The target is the C-deglycosylation enzyme beta subunit from Pseudomonadota.

Target sequence: MMDHRAVSDNGLILTTSGVKIDVRLPWYRTLPLSVVEFLGVEIDGKAFDLEKLDFELEGKFMPLTSLRPKTNVWWYVLDSGFIHIDSPDFEKGKSYSVSVTVSFKPPYIQGLNRIIKTTKSLVAH

Starting minibinder sequence: DRERYKRDVRDFFRNHPEYPPEYRRKALRKIREIASLSDEEYEVTYDEFMAKLLDEIERALAQ

This is the structural model for those sequences.
Amino acid sequence: MMDHRAVSDNGLILTTSGVKIDVRLPWYRTLPLSVVEFLGVEIDGKAFDLEKLDFELEGKFMPLTSLRPKTNVWWYVLDSGFIHIDSPDFEKGKSYSVSVTVSFKPPYIQGLNRIIKTTKSLVAH
Amino acid sequence: DRERYKRDVRDFFRNHPEYPPEYRRKALRKIREIASLSDEEYEVTYDEFMAKLLDEIERALAQ
């Protein structure tokens, strides 16, 4: 079990229009969204255009690439975020290799970005 | 706000029962050791400590 990993163990979830990926901040404490940046999302080796993806936190949707202005939105240490992918290509019960790369910078630490790439084999459910 | 660090640490470790319990104790002890630092120095020092501790945990579990 790898606790620093950004992708949850049962984190590939079918939606009406595709899938969502359950992601957790791979850190021990709550951070504002403005210090978080997603650098890559891949499923079975297919890299998705990040500009076409949405991020959901506490039921609120935003473009995945527009986290920087969210200085007043906090990603709580126990909360799941969700990356939404609209695609008809996913089948319930099928296994996929899911990879998410996230970068974050805790406040006050200049020049120290943590970049975590997580890859898991997940069953779409 | 320093109490939020303690709560976040406790919540984090509670959600990871597979971690050896000595790491939670180390994390909570460190909060006490740095309690006298300025707010900025406290946050920097603790984030650096926890980054190393979490890397250590990952290496231990990978064996």

Every structure and binding outcome here is a prediction from a modelled interface, not a measurement.

## Design 1

The predicted verdict on p.Asp8Gln/p.His16Arg/p.Asp47Leu is detrimental. In the starting binder, Asp8 hydrogen-bonds to target Thr30, while Asp47 hydrogen-bonds to target Tyr28 and forms a salt bridge with Arg29. Binder His16 has no stable partner. Leucine can make neither polar bond of Asp47, a plausible cost, although the variant cannot be placed reliably on the target. The starting binder remains the current lead.

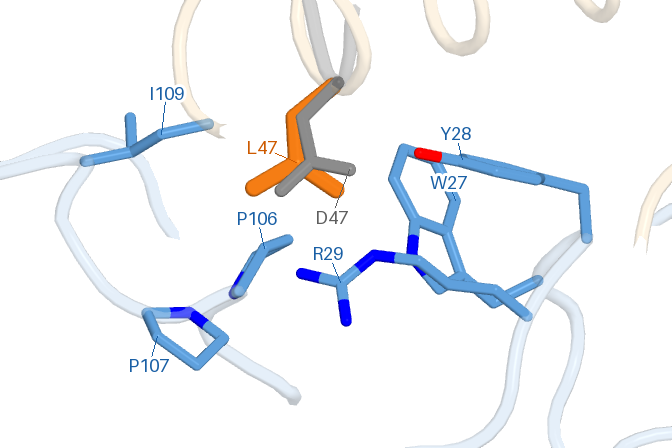
Substitution p.Asp47Leu overlaid on the starting pose, with the old side chain gray, the new one orange and target residues, including Trp27, Tyr28 and Arg29, blue. In every panel, a dashed line is a polar contact in that particular model; the text goes by what most predictions agree on, which may be fewer bonds.

## Design 2

With p.Leu54Tyr, predicted binding comes out weaker than for the current lead. Leu54, in the binder's third helix, rests against target Trp27. The variant has no dependable pose, but the result suggests that this site accommodates leucine better than a larger ring with a polar hydroxyl.

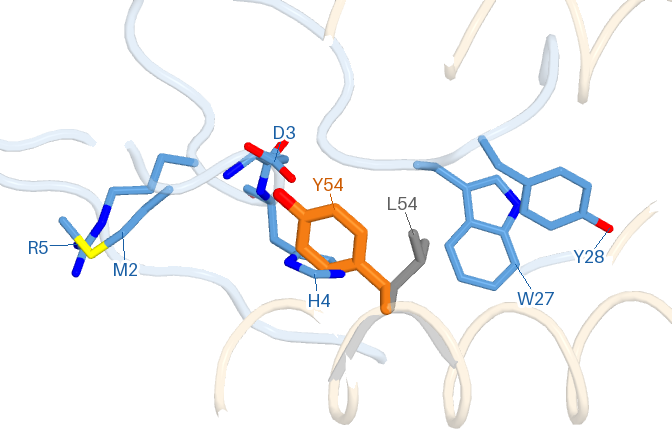
Substitution p.Leu54Tyr overlaid on the starting pose near target Met2, Trp27 and Tyr28.

## Design 3

In our computational screen, p.Tyr5Phe/p.Phe12Thr/p.Tyr42Phe is predicted to weaken binding. Binder Tyr5 lies against target Arg29, and binder Phe12 against target Trp27, Tyr28 and Val77; binder Tyr42 makes no consistent contact. Small, polar threonine may cover that hydrophobic patch poorly, though the new contacts are uncertain.

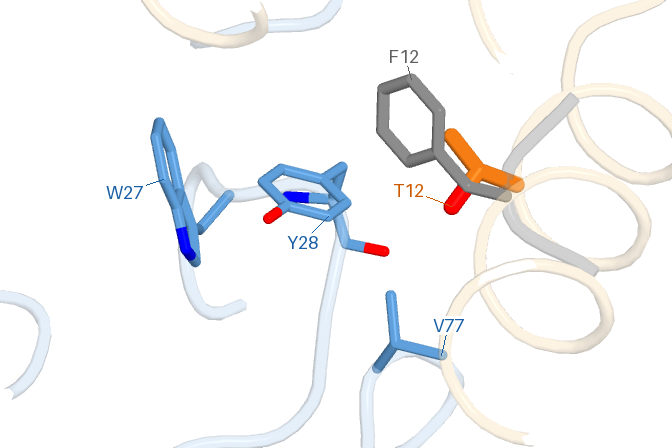
Substitution p.Phe12Thr overlaid on the starting pose beside target Trp27, Tyr28 and Val77.

## Design 4

For p.Phe12Thr/p.Glu43Ala, the computed verdict is detrimental, and no reliable complex emerges. Besides losing the Phe12 ring, the binder gives up the carboxylate that pairs Glu43 with target Arg29. Two unfavorable designs now share Thr12, which casts suspicion on it without isolating its effect.

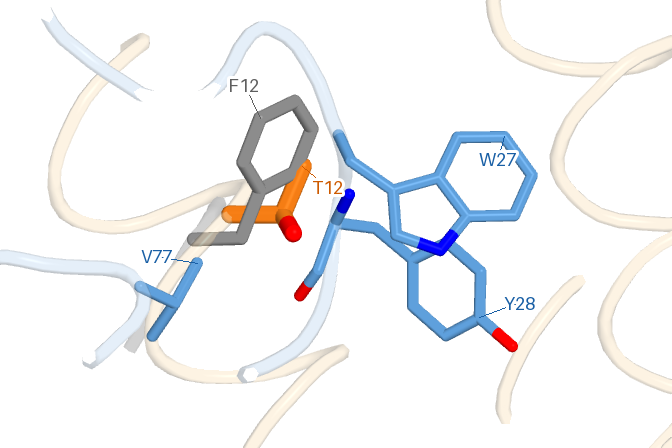
Target Trp27, Tyr28 and Val77 around p.Phe12Thr, overlaid on the starting pose.

## Design 5

With p.Glu18Pro/p.Val44Glu/p.Asp47Gln, modelled binding is weaker than for the current lead. Glu18, in a binder loop, touches target Met1, and binder Val44 meets target Tyr108. Glutamine at 47 can still hydrogen-bond but lacks the charge to pair with target Arg29. Without a trustworthy pose, any of the three changes could be responsible.

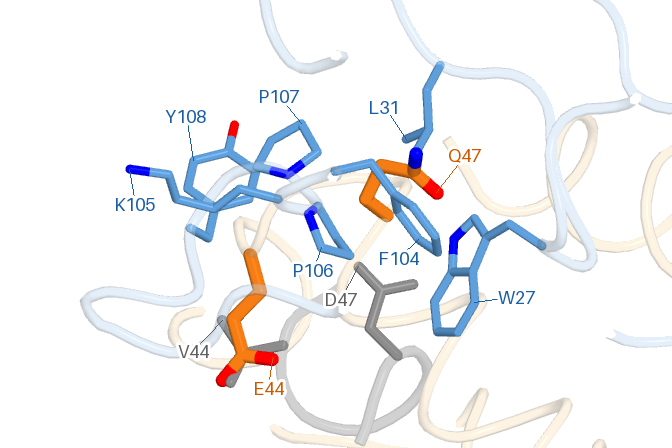
Substitutions p.Val44Glu/p.Asp47Gln overlaid on the starting pose near target Trp27, Lys105 and Tyr108.

## Design 6

Our screen predicts that p.Glu18Asp/p.Asp47Gln weakens binding, and the variant's placement is again unresolved. Binder position 18 keeps its charge this time, while position 47 loses it. The repeated result suggests that an acid facing target Tyr28 and Arg29 matters, although Asp47 is not changed alone.

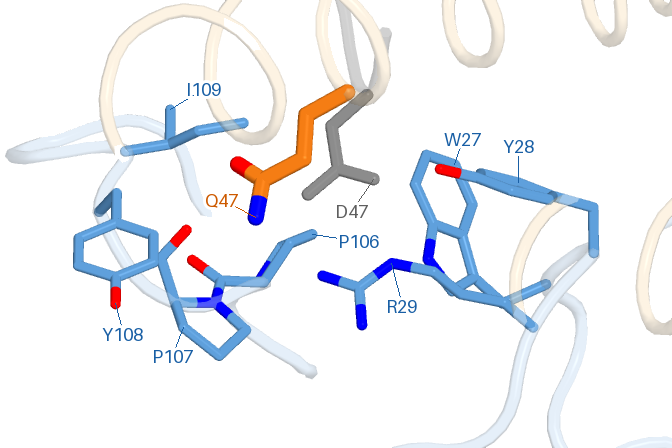
Substitution p.Asp47Gln overlaid on the starting pose near target Trp27, Tyr28 and Arg29.

## Design 7

The p.Asp11Ile/p.Ile57Phe/p.Leu61Ala variant is computed to be detrimental. Binder Asp11 hydrogen-bonds to target Tyr76, which an isoleucine side chain cannot do. Binder Ile57 and Leu61 have little or no contact with the target, so their replacements might act through the binder's own fold. No convincing pose is available to separate these possibilities.

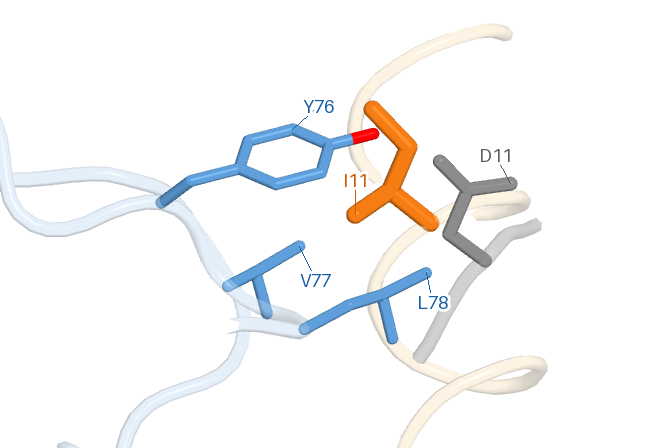
Substitution p.Asp11Ile overlaid on the starting pose beside target Tyr76, Val77 and Leu78.

## Design 8

With p.Val9Thr/p.Glu58Gly, predicted binding comes out far stronger, and this design becomes the current lead. Binder Thr9 only grazes target Tyr28, against which valine packs, and Gly58 gives up a hydrogen bond to target His4. Elsewhere, binder Phe12 gains contact with target Arg5, while binder Glu43 loses its salt bridge to target Arg29. These changes, mostly losses, do not explain the improvement.

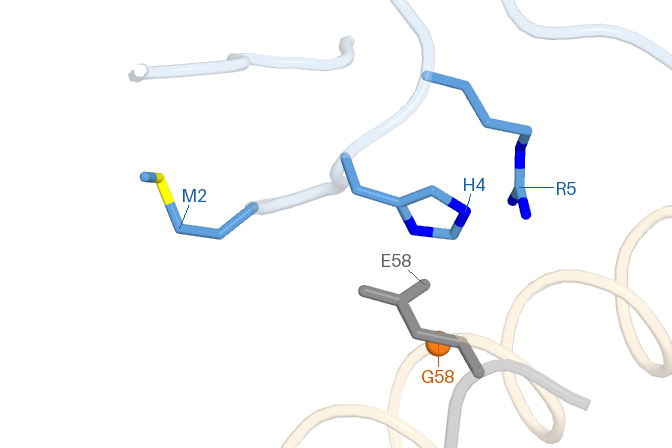
Substitution p.Glu58Gly with target Met2, His4 and Arg5.

## Design 9

In our screen, p.Ala51Pro/p.Leu54Glu is predicted to weaken binding greatly. Both original binder residues sit against target Trp27, and Ala51 also meets target Arg114. The variant finds no reliable position. Proline probably disrupts the third helix, and glutamate would put a charge where leucine offers the indole ring a hydrophobic surface.

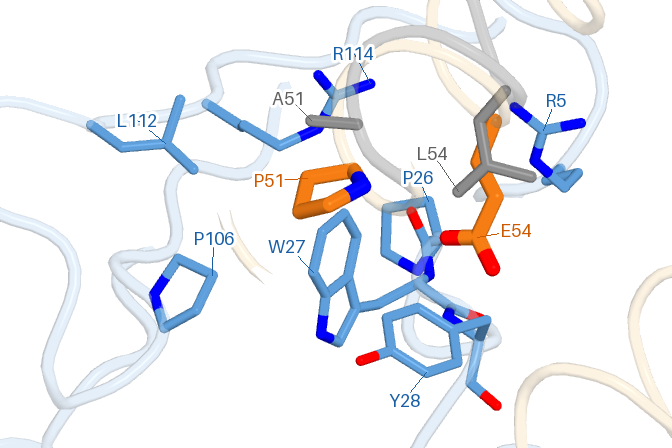
Substitutions p.Ala51Pro/p.Leu54Glu overlaid on the earlier pose near target Trp27, Tyr28 and Arg114.

## Design 10

The predicted verdict on p.Tyr5Phe/p.Asn15Ala/p.Tyr46Phe is detrimental. Both new phenylalanines preserve the tyrosines' packing, position 5 against target Tyr28 and Arg29 and position 46 against Tyr28. Binder Ala15, however, scarcely reaches target Leu78, which asparagine contacts. That loss may contribute, though the missing hydroxyls cannot be ruled out.

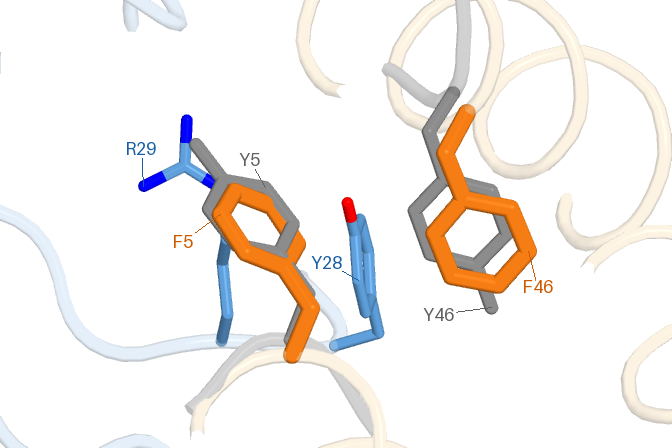
Substitutions p.Tyr5Phe/p.Tyr46Phe with target Tyr28 and Arg29.

## Design 11

With p.Phe12Ile/p.Asn15Glu/p.Tyr46Phe, modelled binding is stronger than for the current lead, and all three substitutions are carried forward. Binder Glu15 keeps the contact with target Leu78 and adds salt bridges to Arg5 and Arg24. Binder Ile12 retains packing against target Arg5 and Tyr28 and adds Met2, while binder Phe46 stays against Tyr28. The salt bridge from binder Glu43 to target Arg29 also returns. Pairing an acid with two arginines is an attractive explanation, but the gain belongs to the combination.

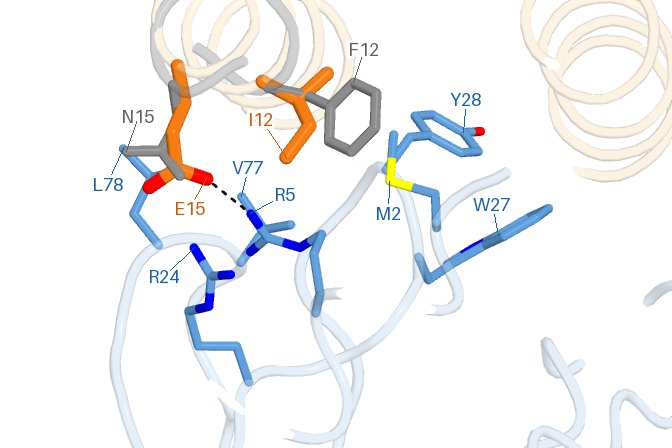
Substitutions p.Phe12Ile/p.Asn15Glu with target Met2, Arg5, Arg24, Tyr28 and Leu78.

## Design 12

Our screen predicts that p.Tyr5Asp/p.Asp8Asn/p.Glu43Ser weakens binding sharply, leaving no credible pose. All three original binder residues touch target Arg29, Glu43 through a salt bridge, and Asp8 also hydrogen-bonds to the backbone and side chain of target Thr30. Removing a ring and two acids likely dismantles this arrangement, and the new acid at 5 apparently does not compensate.

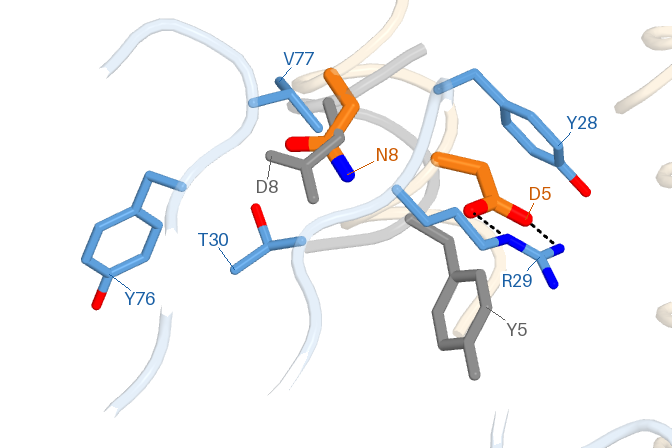
Substitutions p.Tyr5Asp/p.Asp8Asn with target Tyr28, Arg29, Thr30 and Val77.

## Design 13

For p.Met50Val, the computed verdict is strongly detrimental. Met50 extends from the binder's third helix to target Tyr28. Valine is shorter, branches next to the backbone and is less suited to helices, so it may fail to reproduce that packing. Its own contacts cannot be assigned.

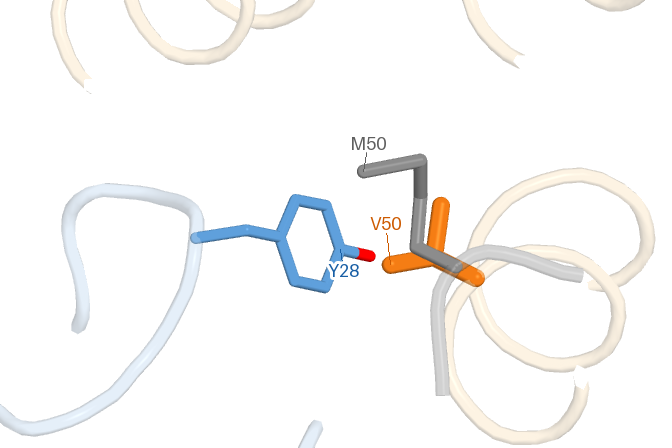
Substitution p.Met50Val with target Tyr28.

## Design 14

With p.Arg4Leu, predicted binding comes out stronger, making this design the current lead. Arg4, in the binder's first helix, only brushes target Thr30, and leucine has no persistent partner. Binder Arg7 gains contact with target Tyr76, while binder Glu48 loses contact with target Ile109. The contacts offer no direct explanation, but removing a positive charge may help against an arginine-rich target surface.

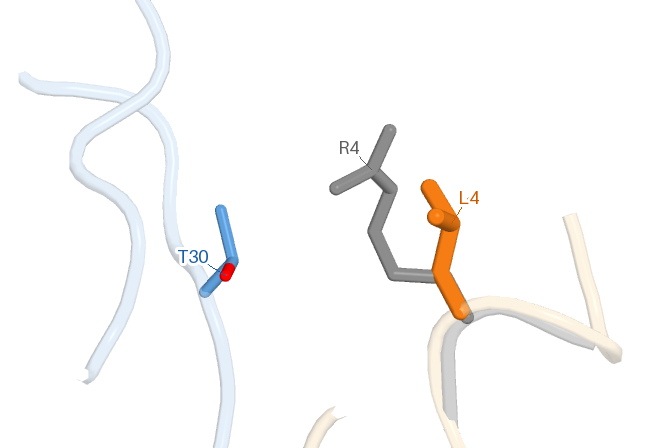
Substitution p.Arg4Leu with target Thr30.

## Design 15

In our screen, p.Phe46Asn/p.Asp47Arg/p.Met50Ala is predicted to weaken binding severely. All three binder positions engage target Tyr28 in the current lead. The variant cannot be placed with confidence, but it presumably strips hydrophobic cover from that ring and replaces attraction to target Arg29 with repulsion.

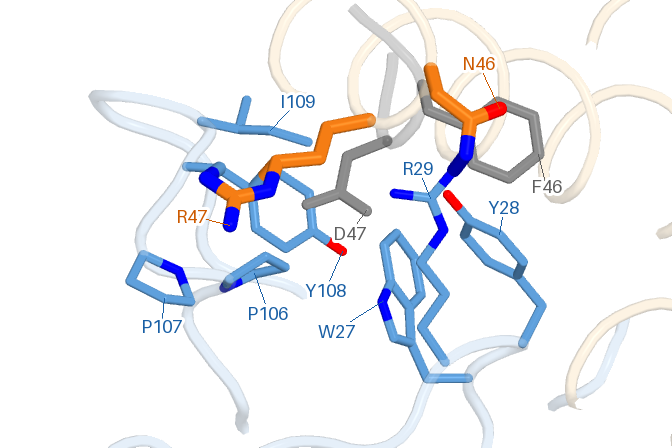
Substitutions p.Phe46Asn/p.Asp47Arg with target Trp27, Tyr28 and Arg29.

## Design 16

The predicted verdict on p.Leu4Met/p.Thr9Val/p.Ala51Phe is beneficial, and all three substitutions enter the current lead. Binder Met4 reaches target Thr30 and Trp74, the restored Val9 packs against target Tyr28 again, and Phe51 presents a ring to target Trp27 in place of a methyl group. Each could enlarge the buried nonpolar surface, though their contributions are not separated.

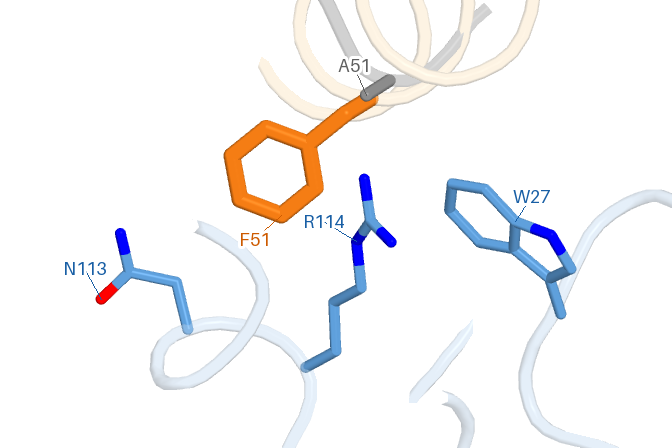
Substitution p.Ala51Phe with target Trp27, Asn113 and Arg114.

## Design 17

With p.Met4Arg/p.Ile12Phe/p.Glu15Ile, modelled binding is far weaker than for the current lead. Binder Arg4 loses the contacts with target Thr30 and Trp74. Binder Ile15 still meets target Leu78 but forfeits the salt bridges to Arg5 and Arg24. Binder Phe12 adds packing against target Trp27 and Tyr28, and binder His16 trades contact with target His4 for a hydrogen bond to Arg5. The losses appear to dominate, consistent with designs 11 and 14.

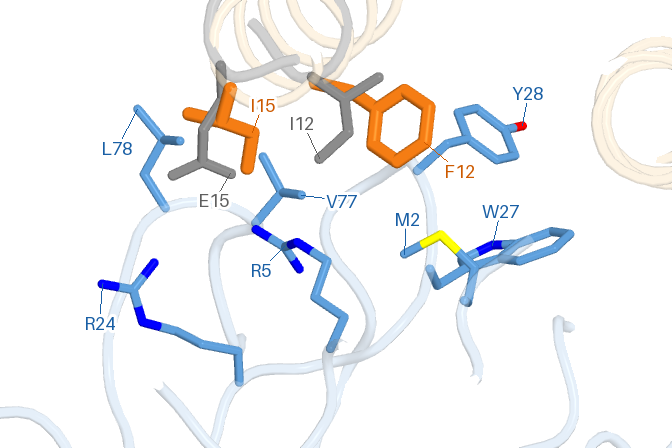
Substitutions p.Ile12Phe/p.Glu15Ile with target Arg5, Arg24, Trp27, Tyr28 and Leu78.

## Design 18

Our screen predicts that p.Met50Leu weakens binding greatly, and the variant has no dependable pose. Leucine is hydrophobic and close to methionine in size, yet it fares poorly, as valine does. The contact with target Tyr28 therefore seems to require methionine's reach or its flexible, unbranched shape.

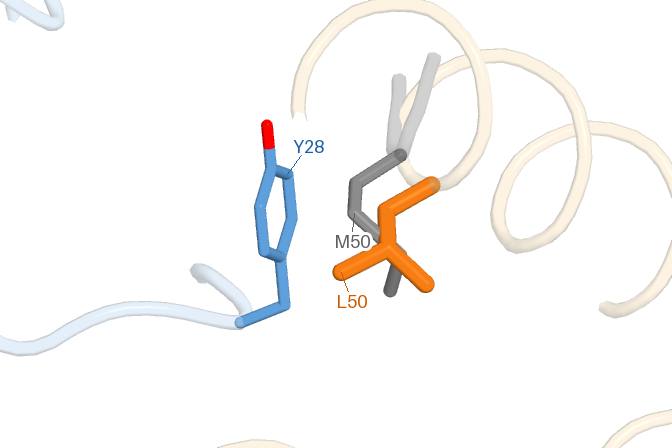
Substitution p.Met50Leu with target Tyr28.

## What the predictions favor

The best design overall is design 16, predicted to bind far more strongly than the starting binder through a confidently modelled interface. It carries p.Arg4Met/p.Phe12Ile/p.Asn15Glu/p.Tyr46Phe/p.Ala51Phe/p.Glu58Gly.

Final binder sequence: DREMYKRDVRDIFREHPEYPPEYRRKALRKIREIASLSDEEYEVTFDEFMFKLLDEIGRALAQ

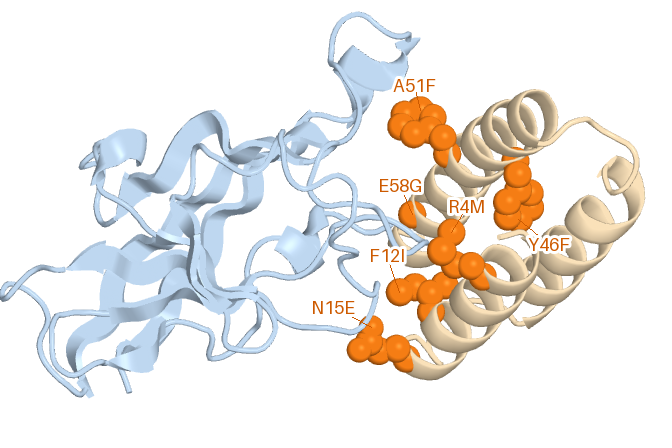
The final complex, with the target pale blue, the binder pale orange and side chains that differ from the start as orange spheres.

The predictions favor a binder whose first and third helices cover target Trp27 and Tyr28 with hydrophobic side chains. Binder Phe51 and Leu54 serve the tryptophan, while Val9, Phe46 and Met50 serve the tyrosine. Single substitutions give the clearest support to methionine at 50, to leucine over tyrosine at 54, and to a nonpolar residue over arginine at 4.

Around this core, the models favor acids matched to the target's basic and hydroxyl groups. Binder Asp47 and Glu43 pair with target Arg29 and Lys105, and binder Glu15 with target Arg5 and Arg24. Binder Asp8, Asp11 and Asp47 hydrogen-bond to target Thr30, Tyr76 and Tyr28, respectively. The better designs also keep tyrosine at 5 and a hydrophobic residue at 12. These preferences rest on combined substitutions and are less certain, and the role of Gly58 remains unexplained.

The predictions argue against branching or shortening position 50, neutralizing or reversing the interface acids, placing polar residues at 12, 46 or 54, and introducing proline into the third helix.